Fitting a nanobody to a Saccharothrix immunity protein

This site poses a problem of mixed chemistry. Its strands carry oily side chains beside charged ones and are flanked by glycine-containing loops, so a binder must cover the greasy surface without stranding polar groups away from water. The target is Immunity protein 50 of a polymorphic toxin system from Saccharothrix saharensis, possibly a single domain of it. All structures and outcomes here are computed, not measured.

Target sequence: MTVLADFEVIVKGFVDIGDGAHEFSVDFDTSGVYSGKPAVIALRVRGLTALSEYDPEILINDQYIGRITATHWSDPKLQAEAANHWYSQHTAFAGHLLNNGKNTFRVRALKLKDPKPGNEYDNFAISSVVCFYHQEK

Starting nanobody: QVKLEESGGGLVQAGRSLRLSCAASEHLDDFSYVGWFRQAPGKERESVAVIYLSPDVLSYADSVKGRFTISRDNAKKTLYLQMNSLKPEDTAVYYCAAKKYGGSKPVSWGQGTQVTVSS

Backbone model:
């Protein structure tokens, strides 16, 4: 048995999430999945400014795997500046959550505590979303 | 601010089809996303189908997958929603929306078109 590493590009460009479209979902395919090893979602994120309790959720096949974590600074000026940069992150998850065939990648923004029209969710973007996984040959 | 005008709503029997159109005052290529949203009485507005334009990726609500198809005609600056196999739970006001790139840019909304699906 040979186990190989492979990847699927889920999002090539970038996706704005927040007010309006506060949930993003898209299907992607995997084949030959070796479930005995973890998989990883890697992505880039920009624009998160709310408290960490509002960090968006990441789901694979309707299973929660973690959050998109903003860089949080104690100085409000640094926090505002940091929100204009792209940050890379990755979230490991159990390989058995991947199907052989269709999977759904989902990001869900959380509603702010005191929502107002035009400011109901933290507004951010993700890009370069890639699923790394193991294949069995 | 882009102007968005929906058309094509109406009363339709369950199991039948409708096609919604949304005319935009600007080229659709200039947006981060364009899409259809709906709001049923007493419920919050929800996304139905969205085109993310870099790259061209389609995202559908689970409740409409396989029945609804979003599409666009860039030359006509028009967004479409083909709604097949309509169910009474699809009854809502349907809104066209567009968002420019950038987290601080507001979402632009159309006025909405009523879709009513009778059993």
């Amino acid at each position: 048995m040979t186990v190989l590493a492979d990847f699927e590009v889920i999002v090539k460009g970038f996706v704005d999430i927040g007010d309006g479209a506060h949930e993003f979902s898209v299907d992607f395919d995997t084949s030959g999945v070796y479930s005995g090893k973890p998989a990883v979602i890697a992505l880039r994120v920009r624009g998160l400014t709310a408290l960490s309790e509002y960090d968006p959720e990441i789901l694979i096949n309707d299973q929660y795997i973690g959050r998109i974590t903003a860089t949080h600074w104690s100085d409000p000026k640094l926090q505002a500046e940091a929100a204009n940069h792209w940050y890379s992150q990755h979230t490991a998850f159990a390989g058995h959550l991947l199907n052989n065939g269709k999977n759904t990648f989902r990001v869900r923004a959380l509603k702010l505590k005191d929502p107002k029209p035009g400011n109901e969710y933290d507004n951010f973007a993700i890009s370069s979303v890639v699923c790394f996984y193991h294949q069995e040959k | 601010q882009v102007k968005l005008e929906e058309s094509g709503g109406g009363l339709v029997q369950a199991g039948r089809s409708l096609r919604l159109s949304c005319a935009a005052s600007e080229h659709l290529d200039d947006f981060s996303y364009v899409g259809w949203f709906r709001q049923a009485p007493g419920k919050e507005r929800e996304s139905v189908a969205v085109i993310y334009l870099s790259p061209d990726v389609l995202s559908y609500a689970d409740s409409v997958k396989g029945r609804f198809t979003i599409s666009r005609d860039n030359a006509k600056k028009t967004l479409y929603l083909q709604m097949n196999s309509l169910k009474p739970e699809d009854t809502a006001v349907y809104y066209c929306a567009a968002k420019k790139y950038g987290g601080s840019k507001p979402v632009s909304w159309g006025q909405g078109t009523q879709v009513t699906v009778s059993s």

Numbering runs sequentially along each chain rather than following an antibody scheme. Every edit is in the nanobody, whose binding loops are CDR1, CDR2 and CDR3. Each variant is compared with the working design, the best so far.

1. Where does a variant with V to I at position 57 and S to R at position 104 stand against the starting nanobody? Result: ahead in predicted binding, so it becomes the working design. In CDR2, I57 keeps valine's contacts with target F24 and V26 and also reaches V11. In CDR3, R104 grazes target G47 and T49, where serine had no steady partner. The extra oily contact may help, but neither edit is tested alone.

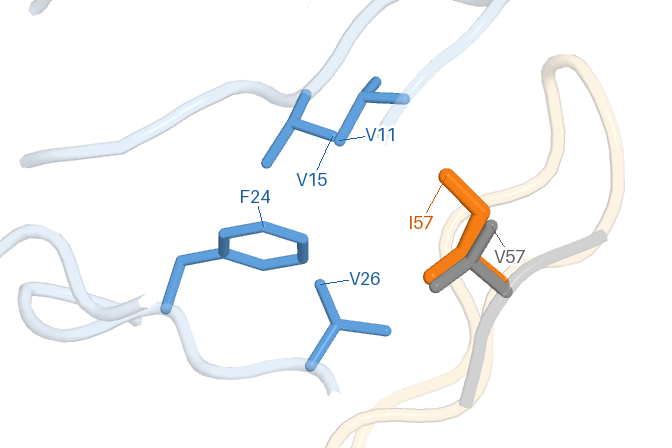
V to I at position 57 near target V11, F24 and V26, with the old side chain gray, the new one orange and target residues blue. Dashes in these pictures mark polar contacts in a single prediction; the text counts only contacts that most of the models share.

2. Do Y to N at position 52, L to N at position 58 and V to N at position 107 hurt or help? Result: they are predicted to hurt badly, leaving no reliable binding pose. Y52 in CDR2 rests against target V15 and F24, whereas L58 and V107 only skim the surface. Losing the ring is the likeliest cause, since small, polar asparagine covers oily surfaces poorly.

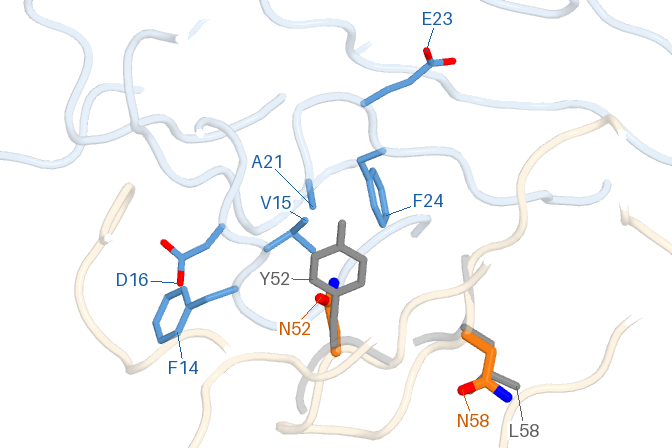
Y to N at position 52 and L to N at position 58, overlaid on the earlier pose near target V15 and F24.

3. Do Y to L at position 33, S to Q at position 54 and P to L at position 55 improve recognition? Result: no, predicted recognition worsens sharply, and the placement becomes uncertain. Y33 in CDR1 lies against target D16 and A21 and hydrogen-bonds to the A21 backbone, a bond leucine's side chain cannot make. The other edits add bulk beside target G13 and F14, so blame may be shared.

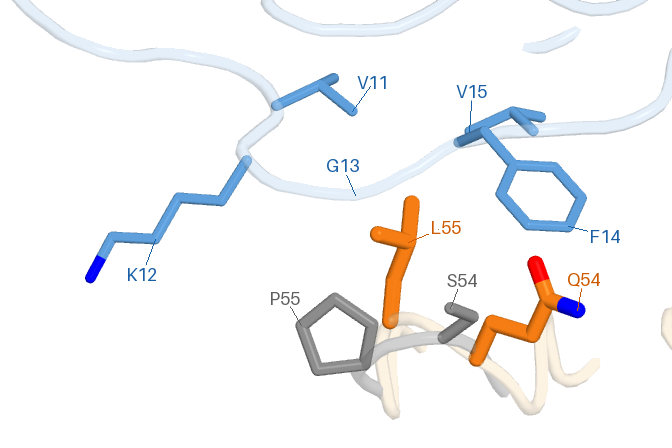
S to Q at position 54 and P to L at position 55 near target G13 and F14.

4. Are S to G at position 59 and V to L at position 107 predicted to strengthen or weaken binding? Result: to weaken it. S59 in CDR2 touches target F24 and hydrogen-bonds to the S25 backbone, while glycine holds neither. Binder Y60's bond to S25 and I57's contact with V11 also go. L107 in CDR3 settles against target G20, apparently too little compensation.

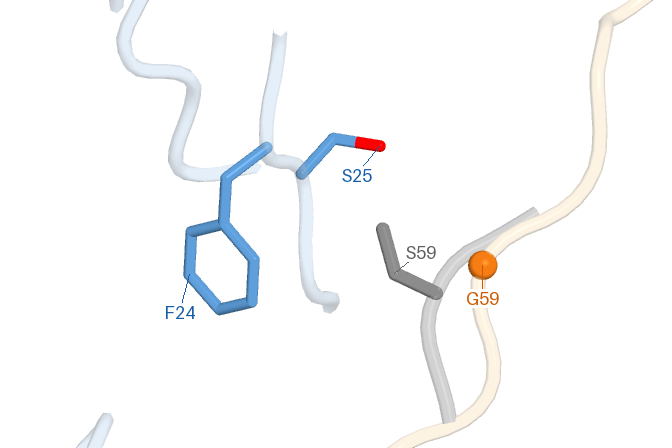
S to G at position 59 near target F24 and S25.

5. Would Y to N at position 33, Y to S at position 52 and S to D at position 54 hurt adhesion? Result: yes, the predicted loss is large, and no trustworthy pose emerges. Small polar groups replace the rings covering target D16, A21, V15 and F24, probably leaving too little complementary surface. The aspartate's part cannot be separated here.

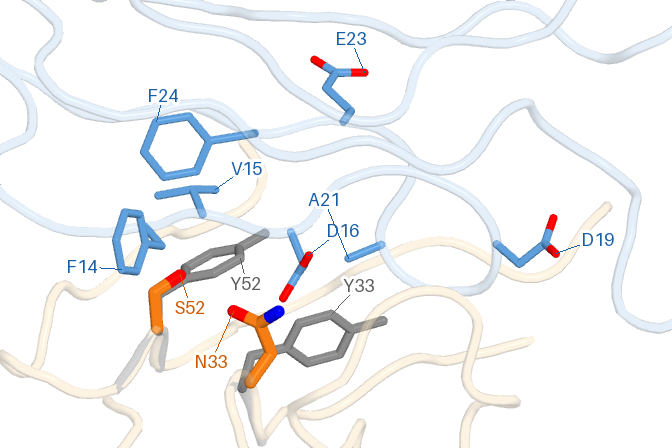
Y to N at position 33 and Y to S at position 52, overlaid on the earlier pose near target V15, D16, A21 and F24.

6. If we introduce I to L at position 57, should we expect improvement? Result: no, expect no meaningful change, so isoleucine stays. Leucine keeps target F24 and V26 but misses V11. That contact therefore seems dispensable, which cautions against crediting it for the first variant's gain.

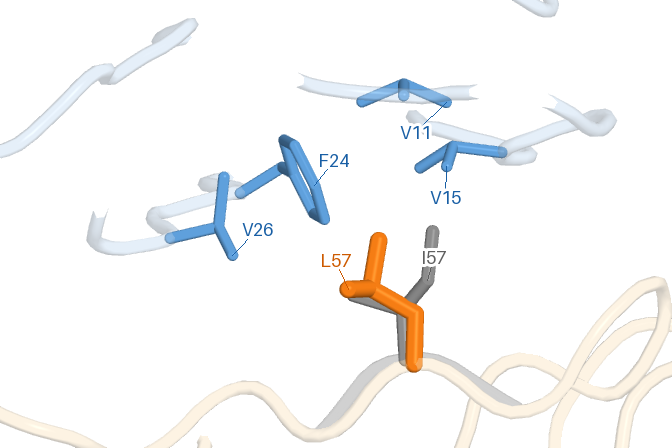
I to L at position 57 near target V11, F24 and V26.

7. Where does P to A at position 55 leave the binder? Result: ahead in predicted binding, and the edit is kept. Proline only brushes target G13, while alanine sits against it. Binder S54 now bonds to the target F14 backbone through its side chain instead of its own backbone, and Y60 loses its bond to S25. A smaller, less rigid residue plausibly lets CDR2 settle closer.

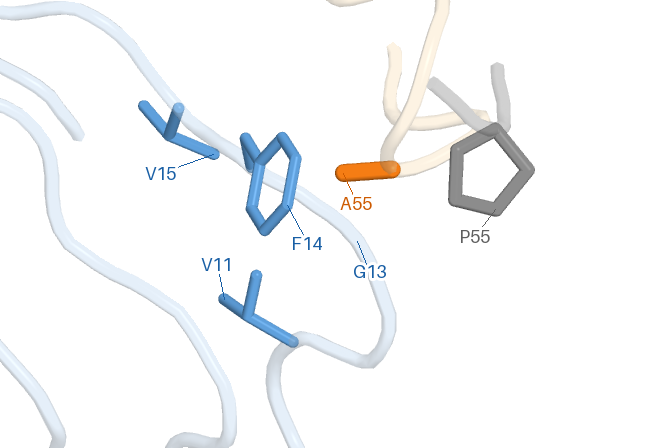
P to A at position 55 near target G13 and F14.

8. Do Y to F at position 52 and R to E at position 104 hurt or help? Result: they hurt predicted binding. F52 keeps target V15 and F24 and adds A21, while E104 loses arginine's faint touch on T49. Binder K99 gains a salt bridge to target D16, but A55 leaves G13. The missing hydroxyl or the negative charge near an acidic surface could be responsible, and the contacts do not say which.

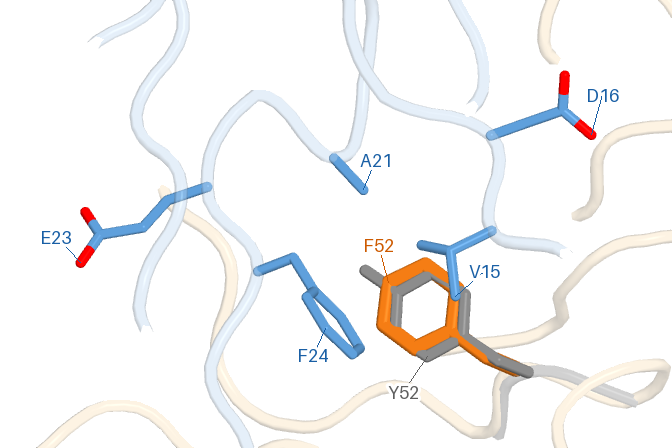
Y to F at position 52 near target V15, A21 and F24.

9. Do Y to Q at position 33, Y to R at position 52 and G to K at position 103 improve recognition? Result: no, predicted recognition falls steeply, with no dependable pose. Flexible polar chains probably substitute poorly for flat rings against target A21, V15 and F24. Lysine also adds length and charge in CDR3, where glycine skims target D16 and N123.

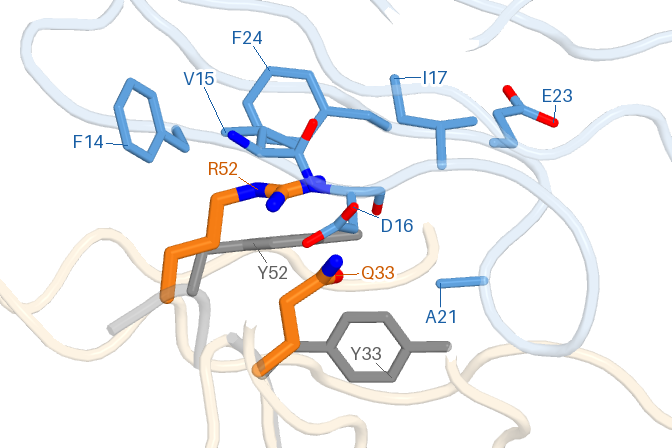
Y to Q at position 33 and Y to R at position 52, overlaid on the earlier pose near target D16, A21 and F24.

10. Are S to A at position 32, I to P at position 57 and G to P at position 103 predicted to strengthen or weaken binding? Result: to weaken it greatly, with the pose left in doubt. Alanine lacks the hydroxyl that S32 in CDR1 offers target D16. The prolines may distort two loops, including the stretch covering target V11, F24 and V26. Any of the three could matter.

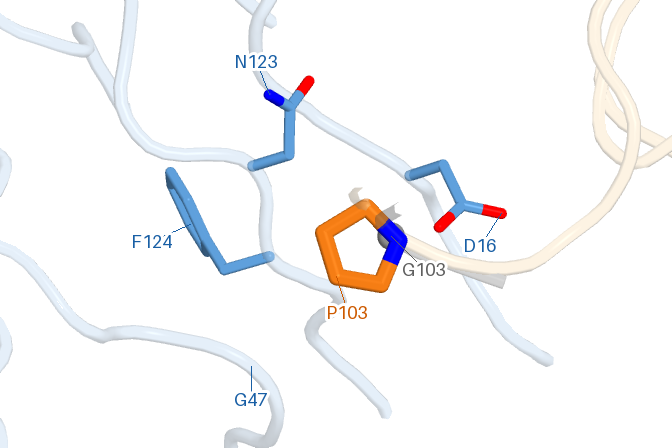
G to P at position 103, overlaid on the earlier pose near target D16, N123 and F124.

11. Would K to R at position 100, G to V at position 103 and K to S at position 105 hurt adhesion? Result: no, they are predicted to help, and all three CDR3 edits join the working design. V103 nestles against target N123 and F124, where glycine made little contact. R100 grazes target D16, binder K99 gains a salt bridge to it, and position 105 still has no steady partner. Valine's added packing is a plausible but unisolated cause.

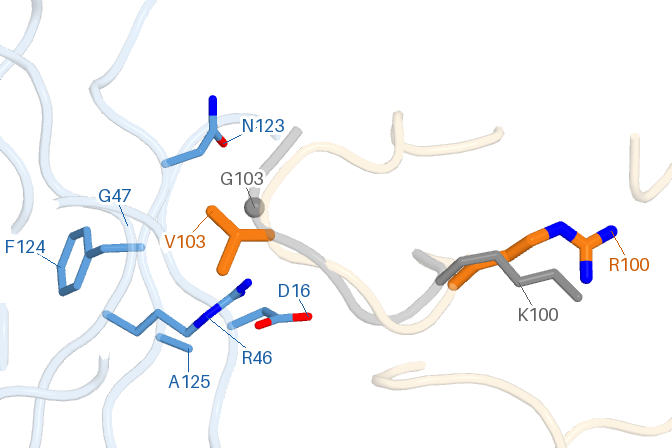
G to V at position 103 and K to R at position 100 near target D16, N123 and F124.

12. Should we expect improvement from S to N at position 54? Result: no, predicted binding holds steady, and serine stays. Both residues touch target F14 and hydrogen-bond to its backbone, so either small polar group seems adequate.

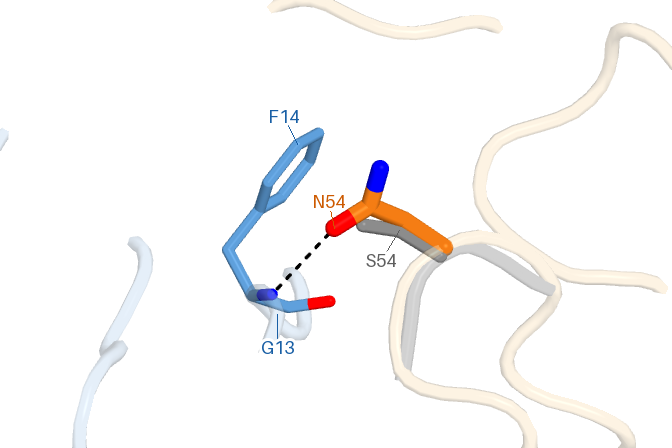
S to N at position 54 near target G13 and F14.

13. Where does a variant with R to G at position 100 and Y to K at position 101 stand? Result: level with the working design in predicted binding, and it is not adopted. Glycine grazes target D16 as arginine does, while K101 gives up tyrosine's contact with target F14. Neither original side chain appears essential.

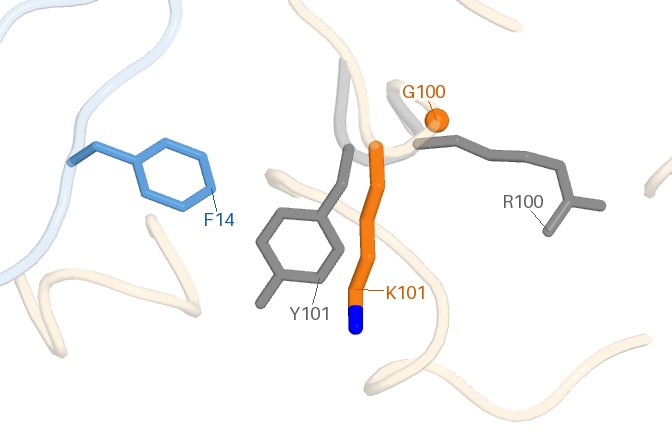
R to G at position 100 and Y to K at position 101 near target F14.

14. Does Y to H at position 33 hurt or help? Result: it is predicted to hurt severely. Histidine still touches target A21 but loses D16 and the hydrogen bonds to the D19 and A21 backbone. Binder S59 also slips off target F24. This lone edit suggests that a ring is not enough, and that tyrosine's reach and hydroxyl matter.

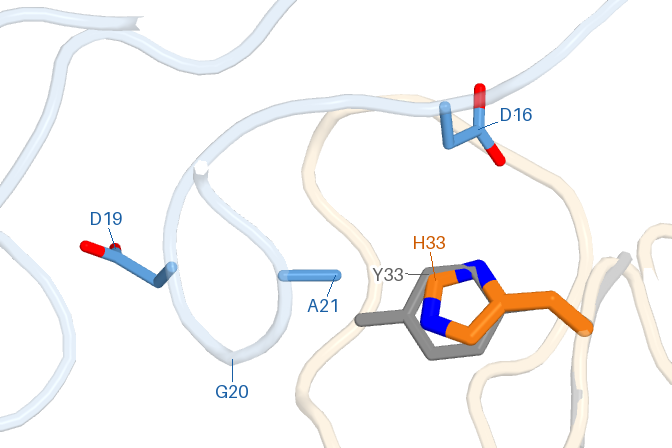
Y to H at position 33 near target D16, D19, G20 and A21.

15. Do S to D at position 54, L to I at position 58 and Y to F at position 101 improve recognition? Result: no, predicted recognition is about the same, and the working design stands. D54 preserves serine's contacts with target F14, and position 58 remains unengaged. F101 leaves F14 to graze D16, and binder S59 loses its packing on target F24. Aspartate's acceptance here points to the tyrosine edits as the trouble in variant 5.

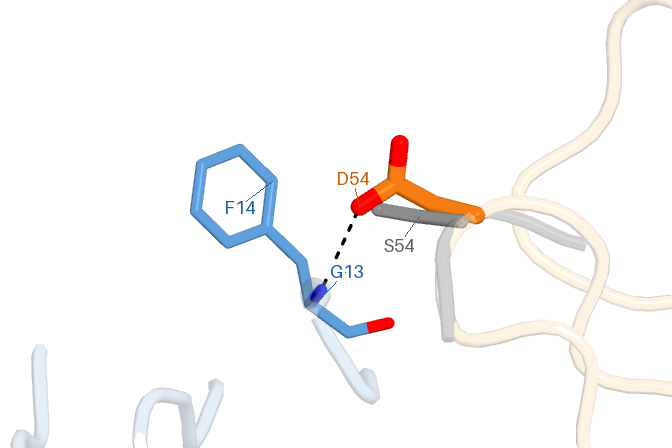
S to D at position 54 near target G13 and F14.

16. Are Y to H at position 52 and I to W at position 57 predicted to strengthen or weaken binding? Result: to weaken it greatly. H52 keeps target F24 but loses V15. W57 retains F24 and V26, trades V11 for D27 and bonds to the S25 backbone, while binder A55 and S59 lose their packing. The bulky tryptophan may displace CDR2, though histidine's poorer coverage could equally be responsible.

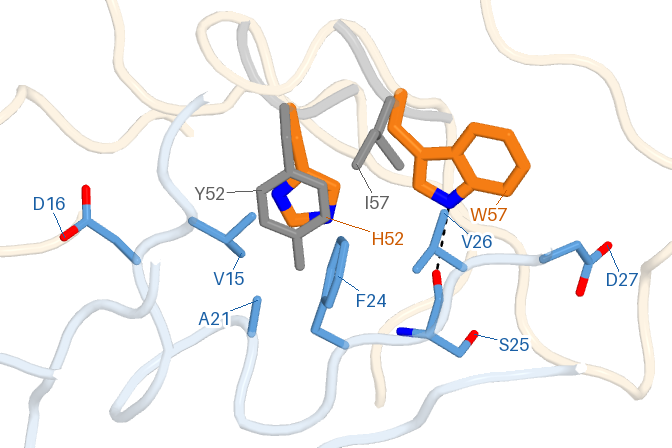
Y to H at position 52 and I to W at position 57 near target V15, F24, V26 and D27.

The best design is variant 11, carrying A55, I57, R100, V103, R104 and S105. Its predicted binding is far better than the starting nanobody's, and its modelled interface is confident.

Final nanobody: QVKLEESGGGLVQAGRSLRLSCAASEHLDDFSYVGWFRQAPGKERESVAVIYLSADILSYADSVKGRFTISRDNAKKTLYLQMNSLKPEDTAVYYCAAKRYGVRSPVSWGQGTQVTVSS

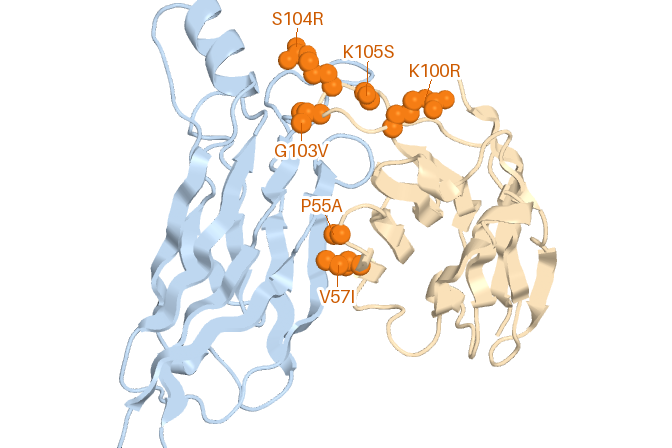
The final complex, with the target pale blue, the binder pale orange and side chains that differ from the start as orange spheres.

What does this target want? The predictions most clearly favor tyrosine at binder position 33, covering target D16 and A21 and bonding to the loop backbone. They also favor tyrosine at 52 over target V15 and F24, although it is never changed alone. Around these, they favor alanine at 55 against target G13, isoleucine or leucine at 57 on F24 and V26, and probably valine at 103 against N123 and F124.

Binder S32 and S59 supply hydrogen bonds that seem worth keeping. Position 54 accepts serine, asparagine or aspartate, and 100 and 101 appear forgiving. The framework salt bridges from binder E44, D62 and K65 to target K111, R106 and D27 remain untested. The predictions argue against replacing Y33 or Y52 and, less directly, against proline at 57 or 103, tryptophan at 57 and glycine at 59.